Scientist: A tyrosine on one helix of the ribosome-associated translation inhibitor RaiA faces our 94-residue minibinder.

The target, RaiA, reads: MQKRIVYKGMESTPVLEEFANKHLEKVEKLLDPQRTPIVIDLVLENAAVHSHHKVTLSLKTPEYNLIASHEGPEMYQEIDRVTDKMVREIRRAKERLDSIHKGKNDN

The starting binder reads: SEEELNKLMEELGKLILEEIMKDDKGKGLSYSEKAARADKLYKRFLKAFKSKSEKALEKFFKEEFAKYVTPKTKKKLKKLEKKLIKFIKKKKKQ

Co-folded model of the target and the binder:
């Protein structure tokens, strides 16, 4: 599993790093660790013009190729929002895969 | 050593986040709102530490962070404070 947190236009703190890692764990829990490669990229960006924060979360696995983003005035809130969006996208993708498997088993 | 200092600062950041997440006074705040508060508190620590003022650092631990600290964590924090003060004293002599 490859996890990366990238900081653009800002520096990390131990608090931010810990918070971000705990949020990435929410995504990891929904994945099959044996279906490799698993690549998770979290990009935390502070725009210089207006103290704007943009958060982008990318997930690439054999099963998923998903991206979620949010931007707003509070970095921690945007991390939470992006993570929730990614979790929802994974669940939707799982439901689509389950529907395909059940449809194949119908007479 | 610089590596030891980085580890102490990482440990402090984790403790600040953990104690604020447990704090009953933050009832009704979201997880992200509590984390933002923890980061602001860590930045106050950093300002005090970079000032190389032992009084400023002692004030942070006794007044600013202490209101979040449980008795279980208090002993660990005293050890961290002592080590951080030693780093300030070493830097003043250089």
């Amino acid at each position: 599993m490859q996890k990366r947190i990238v900081y653009k236009g800002m520096e990390s703190t131990p608090v931010l790093e810990e918070f971000a890692n705990k949020h990435l764990e929410k995504v990891e829990k929904l994945l099959d660790p044996q279906r490799t490669p698993i690549v998770i990229d979290l990009v935390l960006e502070n725009a210089a013009v207006h103290s704007h924060h943009k958060v982008t979360l990318s997930l690439k696995t054999p099963e998923y190729n998903l991206i979620a983003s949010h931007e707003g005035p509070e970095m921690y809130q945007e991390i939470d929002r992006v993570t929730d969006k990614m979790v929802r996208e994974i669940r939707r993708a799982k439901e689509r895969l389950d529907s395909i498997h059940k449809g194949k088993n119908d007479n | 050593s610089e590596e030891e200092l980085n580890k102490l600062m990482e440990e402090l950041g984790k403790l600040i986040l953990e104690e604020i997440m447990k704090d009953d006074k933050g009832k009704g705040l979201s997880y992200s709102e509590k984390a933002a508060r923890a980061d602001k508190l860590y930045k106050r620590f950093l300002k005090a530490f970079k000032s190389k003022s032992e009084k400023a650092l002692e004030k942070f631990f006794k007044e600013e962070f202490a209101k979040y600290v449980t008795p279980k964590t208090k002993k660990k924090l005293k050890k961290l404070e002592k080590k951080l003060i030693k780093f300030i004293k070493k830097k003043k002599k250089q």

Colleague: Every structure and outcome here is a computed prediction, untested by experiment. The binder's helix 1 meets target Glu18, while its helix 2 crosses target Thr13, Val15, Phe19 and that tyrosine, Tyr76. Each round makes swaps in the running best, initially the starting binder.

Scientist: Binder Lys14 rests against target Glu18, and binder Ser32 against target Tyr76. What does K14R+S32D do to binding?

Colleague: Decline, and a large one is predicted. No reliable bound arrangement emerges. Perhaps the new aspartate is repelled by nearby target Asp80.

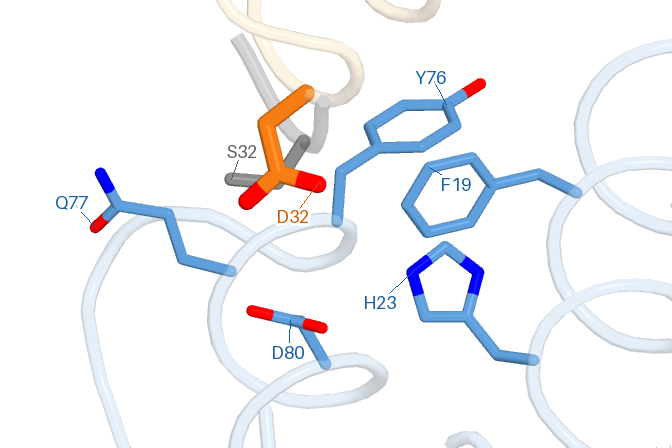
S32D beside target Tyr76, Gln77 and Asp80, with the old side chain gray, the new one orange and target residues blue. The close-ups each come from a single predicted structure, whose polar contacts are dashed; a bond that most other predictions lack is treated as absent in the text.

Scientist: Binder Ala35 touches target Phe19 and Tyr76, while binder Asp39 hydrogen-bonds to target Thr13 and Tyr76. Would A35L+D39I tighten or loosen the grip?

Colleague: Loosen it greatly, in the prediction, leaving the binder's placement uncertain. Isoleucine cannot make those side-chain hydrogen bonds, and leucine may crowd the rings.

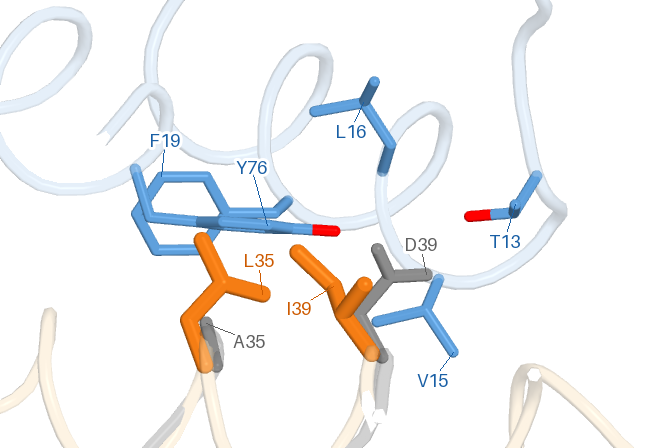
A35L+D39I laid onto the earlier pose, near target Thr13, Phe19 and Tyr76.

Scientist: Binder Gly13 grazes target Pro14 and Val15, and binder Tyr31 lies against target Phe19 and His23. Does G13N+Y31I+S32D+A35Y improve, impair or maintain binding?

Colleague: It is predicted to impair it severely. Without a dependable complex, crowding by the new tyrosine is only one possible cause.

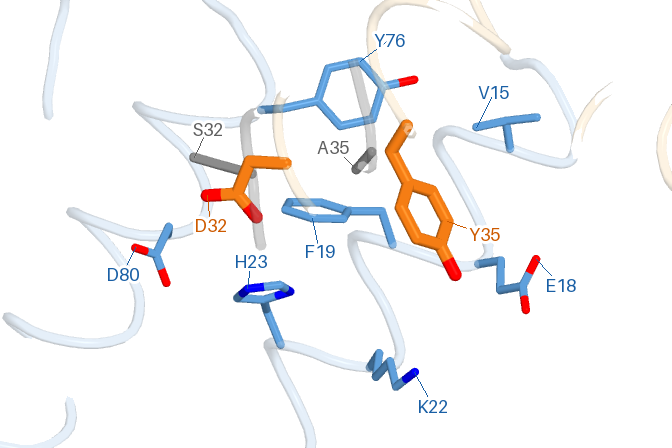
S32D+A35Y near target Phe19, Tyr76 and Asp80.

Scientist: Y31I+A35T changes two residues touching target Phe19. Would it outcompete the running best?

Colleague: No, it is expected to lose, and its docking is unclear. Both replacements branch near the backbone, which may fit poorly here.

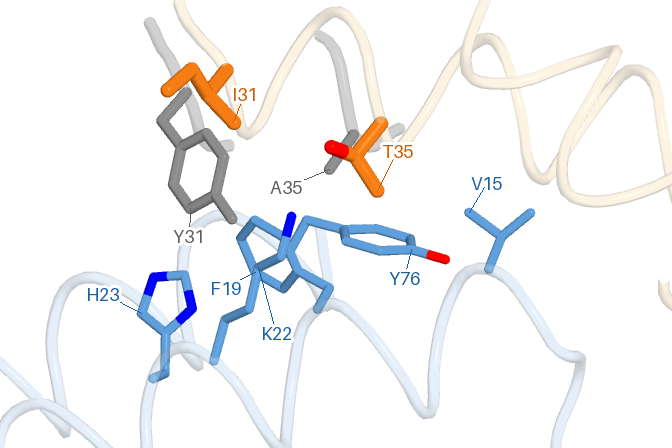
Y31I+A35T near target Phe19, His23 and Tyr76.

Scientist: Binder Ala38 brushes target Val15, next to the binder's hydrogen-bonding Asp39. Does A38L+D39E reduce the hold?

Colleague: Yes, the computed hold drops sharply, with no trustworthy arrangement. Either longer side chain might push helix 2 away.

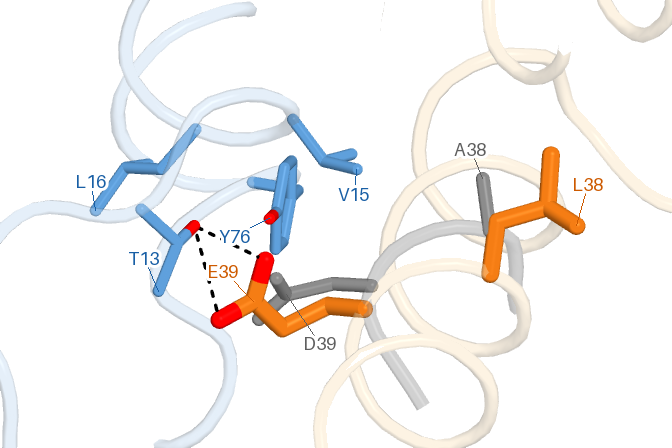
A38L+D39E near target Thr13, Val15 and Tyr76.

Scientist: Sum up A35S+K43E, which replaces the alanine by the target's rings and a lysine skimming target Thr13.

Colleague: A predicted decline, with the contacts unresolved. A hydroxyl may be unwelcome against those rings, though the charge reversal could also matter.

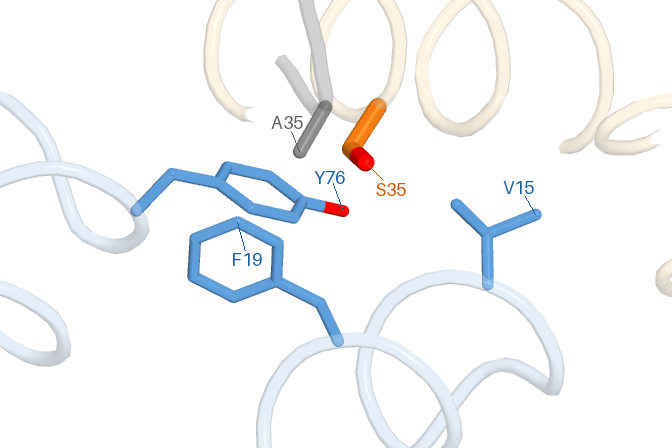
A35S near target Val15, Phe19 and Tyr76.

Scientist: Binder Tyr42 covers target Thr13, Pro14 and Val15. Is the grip tighter or looser with Y31D+A38N+Y42L+K43D?

Colleague: Much looser, as modelled, and the binder finds no settled position. Removing two aromatic rings while adding acids plausibly costs nonpolar packing.

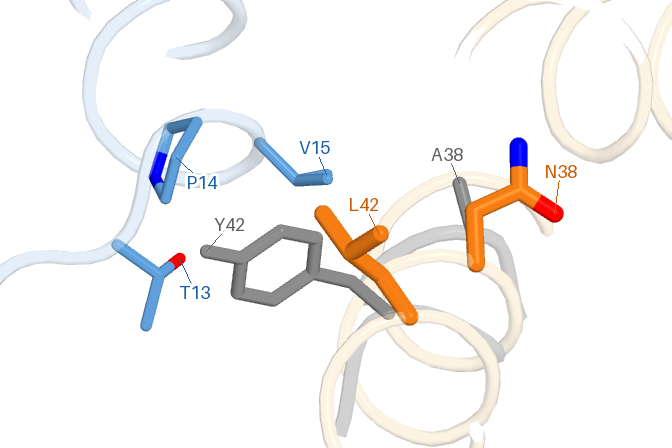
A38N+Y42L near target Thr13, Pro14 and Val15.

Scientist: Estimate the effect of Y31F+S32A, where the old tyrosine meets target Phe19 and His23, and the serine meets target Tyr76.

Colleague: It likely maintains predicted binding, so the starting design stays. Binder Phe31 keeps target Phe19 but loses His23, while binder Ala32 touches target Tyr76 and gains Gln77. Those changes may cancel.

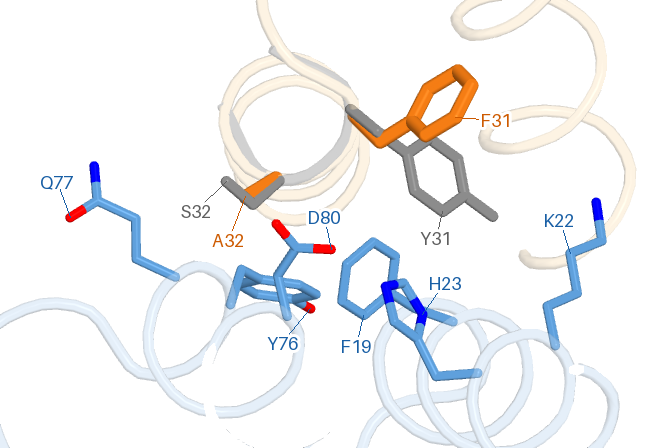
Y31F+S32A near target Phe19, His23, Tyr76 and Gln77.

Scientist: Binder Leu17 leans on target Glu18. Would L17M+A35Q beat the running best?

Colleague: No, it is predicted to lose badly, with no clear binding mode. Extra bulk at binder position 35 is again a suspect.

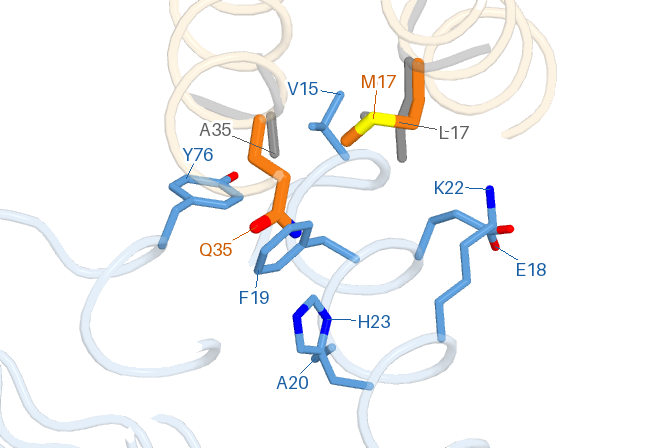
L17M+A35Q laid onto the earlier pose, near target Glu18, Phe19 and Tyr76.

Scientist: Binder Ala36 touches target Tyr76. Does L17Q+A36I weaken the hold?

Colleague: Yes, the modelled hold weakens. Binder Gln17 meets target Val15 and Glu18, and binder Ile36 meets target Glu74 and Tyr76. Elsewhere contacts come and go: binder Lys14 leaves target Glu18, and target Val15 trades binder Tyr42 for Ala38. This reshuffling does not clearly explain the loss.

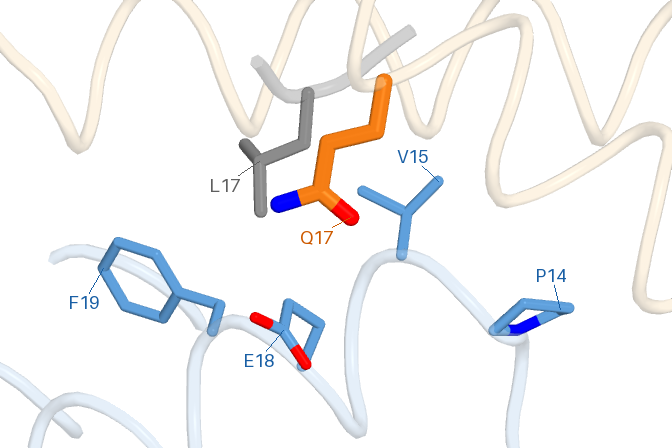
L17Q near target Val15, Glu18 and Phe19.

Scientist: Y31V+S32A revisits the pair facing target Phe19, His23 and Tyr76. Your brief verdict?

Colleague: Improvement, by prediction, making this the running best. Binder Val31 touches target Phe19, and binder Ala32 touches target Tyr76 and Gln77. Binder Met21 now reaches target Phe19, though binder Ala36 eases off target Tyr76. Only valine distinguishes this from Y31F+S32A, so its smaller size may let helix 1 settle closer.

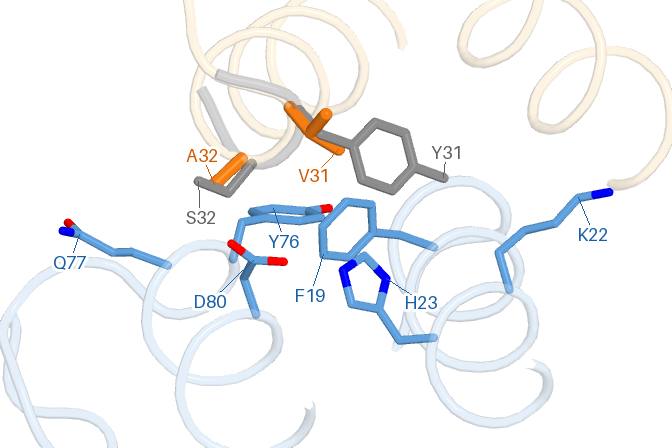
Y31V+S32A near target Phe19, Tyr76 and Gln77.

Scientist: Binder Leu17 now contacts target Val15, Glu18 and Phe19. Would G13M+K14R+L17I+D39I tighten or loosen the grip?

Colleague: Loosen it drastically, the prediction says, with no credible complex. Losing the aspartate's hydrogen bonds may contribute, but the helix 1 swaps cloud the cause.

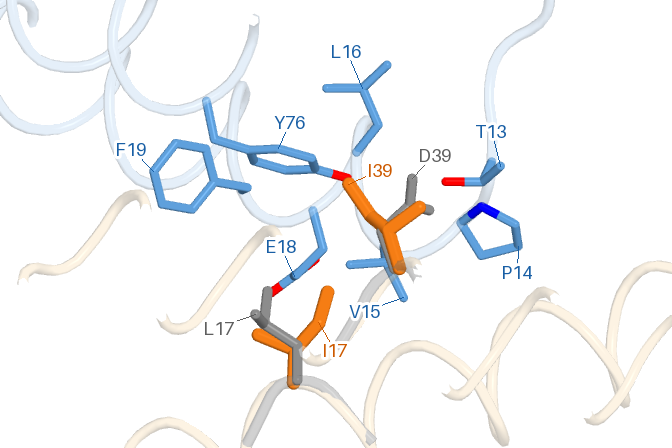
L17I+D39I laid onto the earlier pose, near target Thr13, Glu18 and Tyr76.

Scientist: What is your estimate for M21F+A32M, at the methionine on target Phe19 and the alanine on target Tyr76 and Gln77?

Colleague: It is expected to impair binding heavily. The placement becomes doubtful, perhaps because both larger side chains need room that is already occupied.

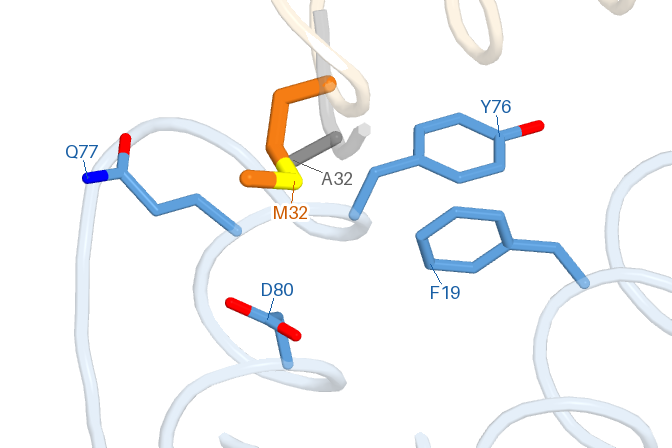
A32M near target Phe19, Tyr76 and Gln77.

Scientist: K14N+V31W+A35Y+D39W alters contacts with target Thr13, Val15, Glu18, Phe19 and Tyr76. Would it outcompete the running best?

Colleague: No, it falls far behind in the prediction and lacks a convincing fit. Three big rings probably hold helix 2 off the surface.

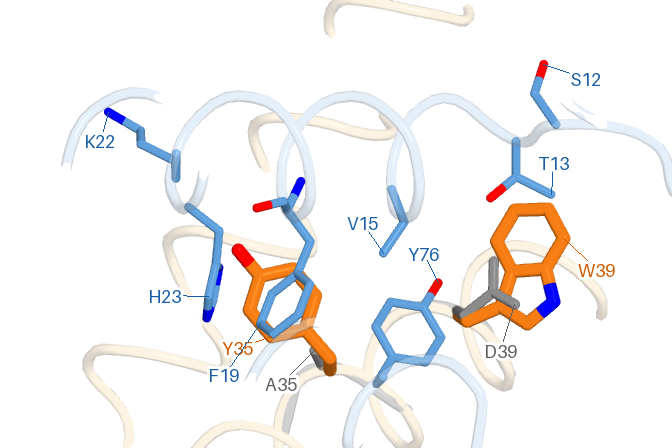
A35Y+D39W laid onto the earlier pose, near target Thr13, Phe19 and Tyr76.

Scientist: Binder Val31 and Ala35 both touch target Phe19, the alanine also meeting target Tyr76. Does V31S+A35G reduce the hold?

Colleague: No, the predicted hold becomes firmer, and both swaps join the running best. The new residues only graze the target, and binder Asp39 loses its contact with target Val15. Contacts therefore do not explain the gain, though relief of crowding might.

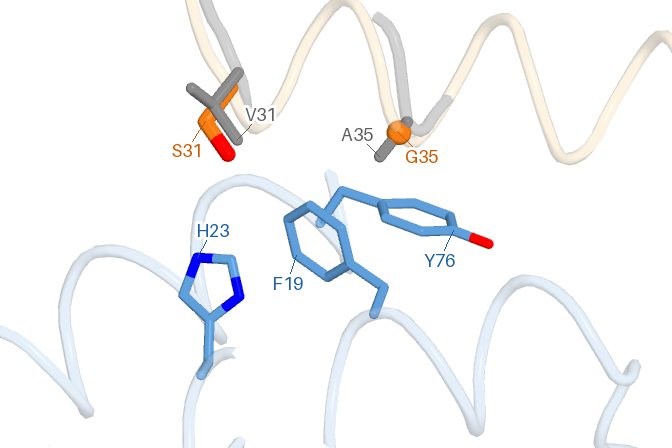
V31S+A35G near target Phe19, His23 and Tyr76.

Scientist: Binder Glu10 brushes target Pro14, and binder Glu11 has no consistent partner. The consequence of E10K+E11A?

Colleague: None to speak of, as computed, so neither is kept. Binder Lys10 only skims target Pro14 and Glu17, probably too peripherally to matter.

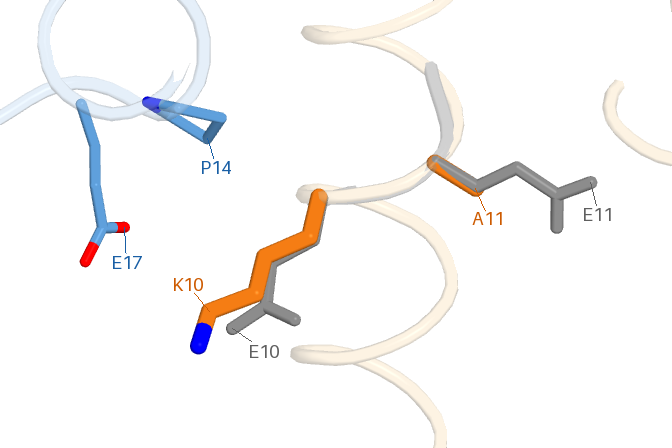
E10K+E11A with target Pro14 and Glu17.

Scientist: E10P+L17Y+A38P+Y42W includes the leucine on target Glu18 and Phe19 and the tyrosine over target Thr13 to Val15. Tighter or looser?

Colleague: Far looser is the prediction, with no definite arrangement. Proline may disrupt both helices, and the larger rings may not fit.

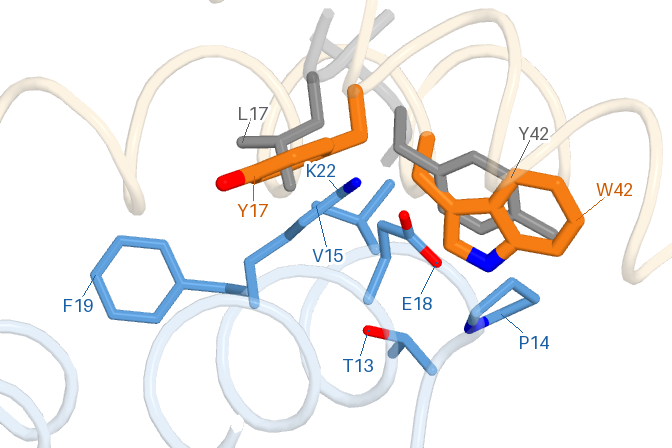
L17Y+Y42W near target Pro14, Val15, Glu18 and Phe19.

Scientist: Does L17M+A38L, at that same leucine and the alanine brushing target Val15, improve, impair or maintain binding?

Colleague: It greatly impairs predicted binding, leaving the interface undefined. Both swaps appear in earlier losing combinations, so either could be responsible.

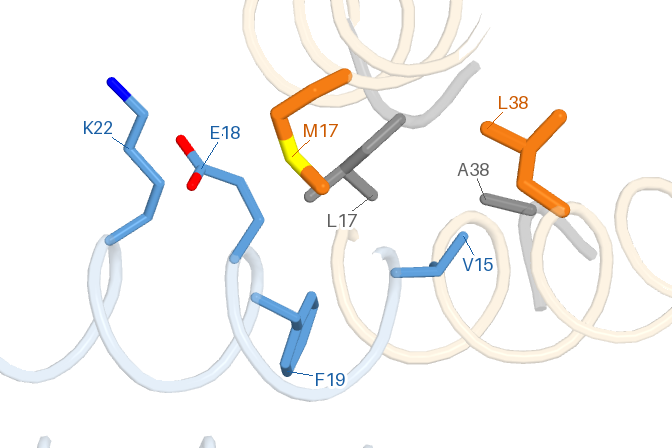
L17M+A38L near target Val15, Glu18 and Phe19.

Scientist: Consider E18D+M21E+A36V+D39E. The binder's own Glu18 has no lasting contact, its Met21 touches target Phe19, its Ala36 grazes target Tyr76, and its Asp39 hydrogen-bonds to target Thr13 and Tyr76. Would the variant outcompete the running best?

Colleague: Yes, it is predicted to, and all four swaps are kept. Binder Asp18 and Glu21 form salt bridges with target Lys22, although the aspartate sits near the like-charged target Glu18. Binder Val36 nestles against target Glu74 and Tyr76, while binder Glu39 keeps the hydrogen bonds. Charge pairing plausibly helps, but no swap is isolated. Since glutamate is tolerated here, A38L looks the likelier culprit in A38L+D39E.

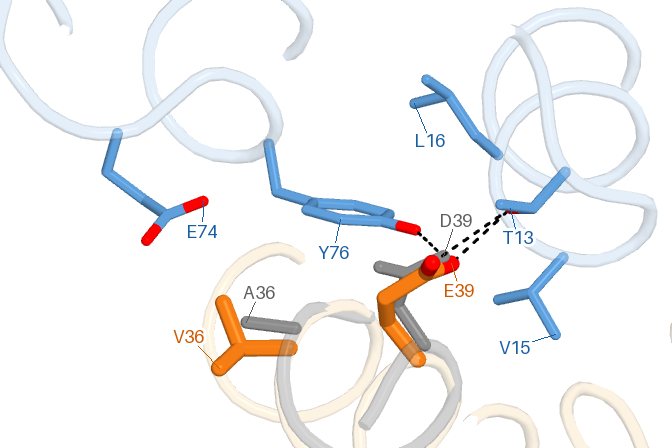
A36V+D39E near target Thr13, Glu74 and Tyr76.

Scientist: Which design is best overall?

Colleague: The one carrying E18D+M21E+Y31S+S32A+A35G+A36V+D39E. Its interface is confidently modelled, and its predicted binding is far better than the starting binder's.

Its sequence is: SEEELNKLMEELGKLILDEIEKDDKGKGLSSAEKGVRAEKLYKRFLKAFKSKSEKALEKFFKEEFAKYVTPKTKKKLKKLEKKLIKFIKKKKKQ

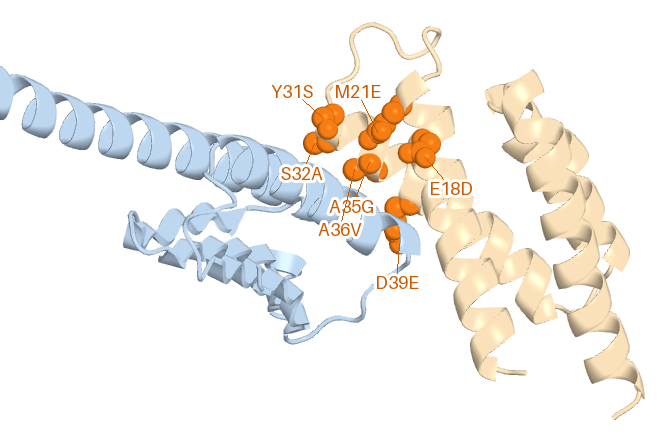
The whole final complex, with the target pale blue, the binder pale orange and side chains that differ from the start as orange spheres.

Scientist: What does this target want from a binder?

Colleague: On binder helix 2, the predictions favor an acid at 39 to hydrogen-bond with target Thr13 and Tyr76, compact nonpolar residues at 32 and 36 against that tyrosine, and Tyr42 over target Thr13, Pro14 and Val15. On helix 1, they favor keeping Lys14 by target Glu18 and Leu17 against target Glu18, Phe19 and Lys22, with acids at 18 and 21 pairing with that target lysine.

They also favor very small residues at binder positions 31 and 35, facing target Phe19. They disfavor anything larger than alanine at 35, aspartate or methionine at 32, bulk at 38 and hydrophobic residues at 39. Because the swaps always come in groups, each of these preferences remains an inference.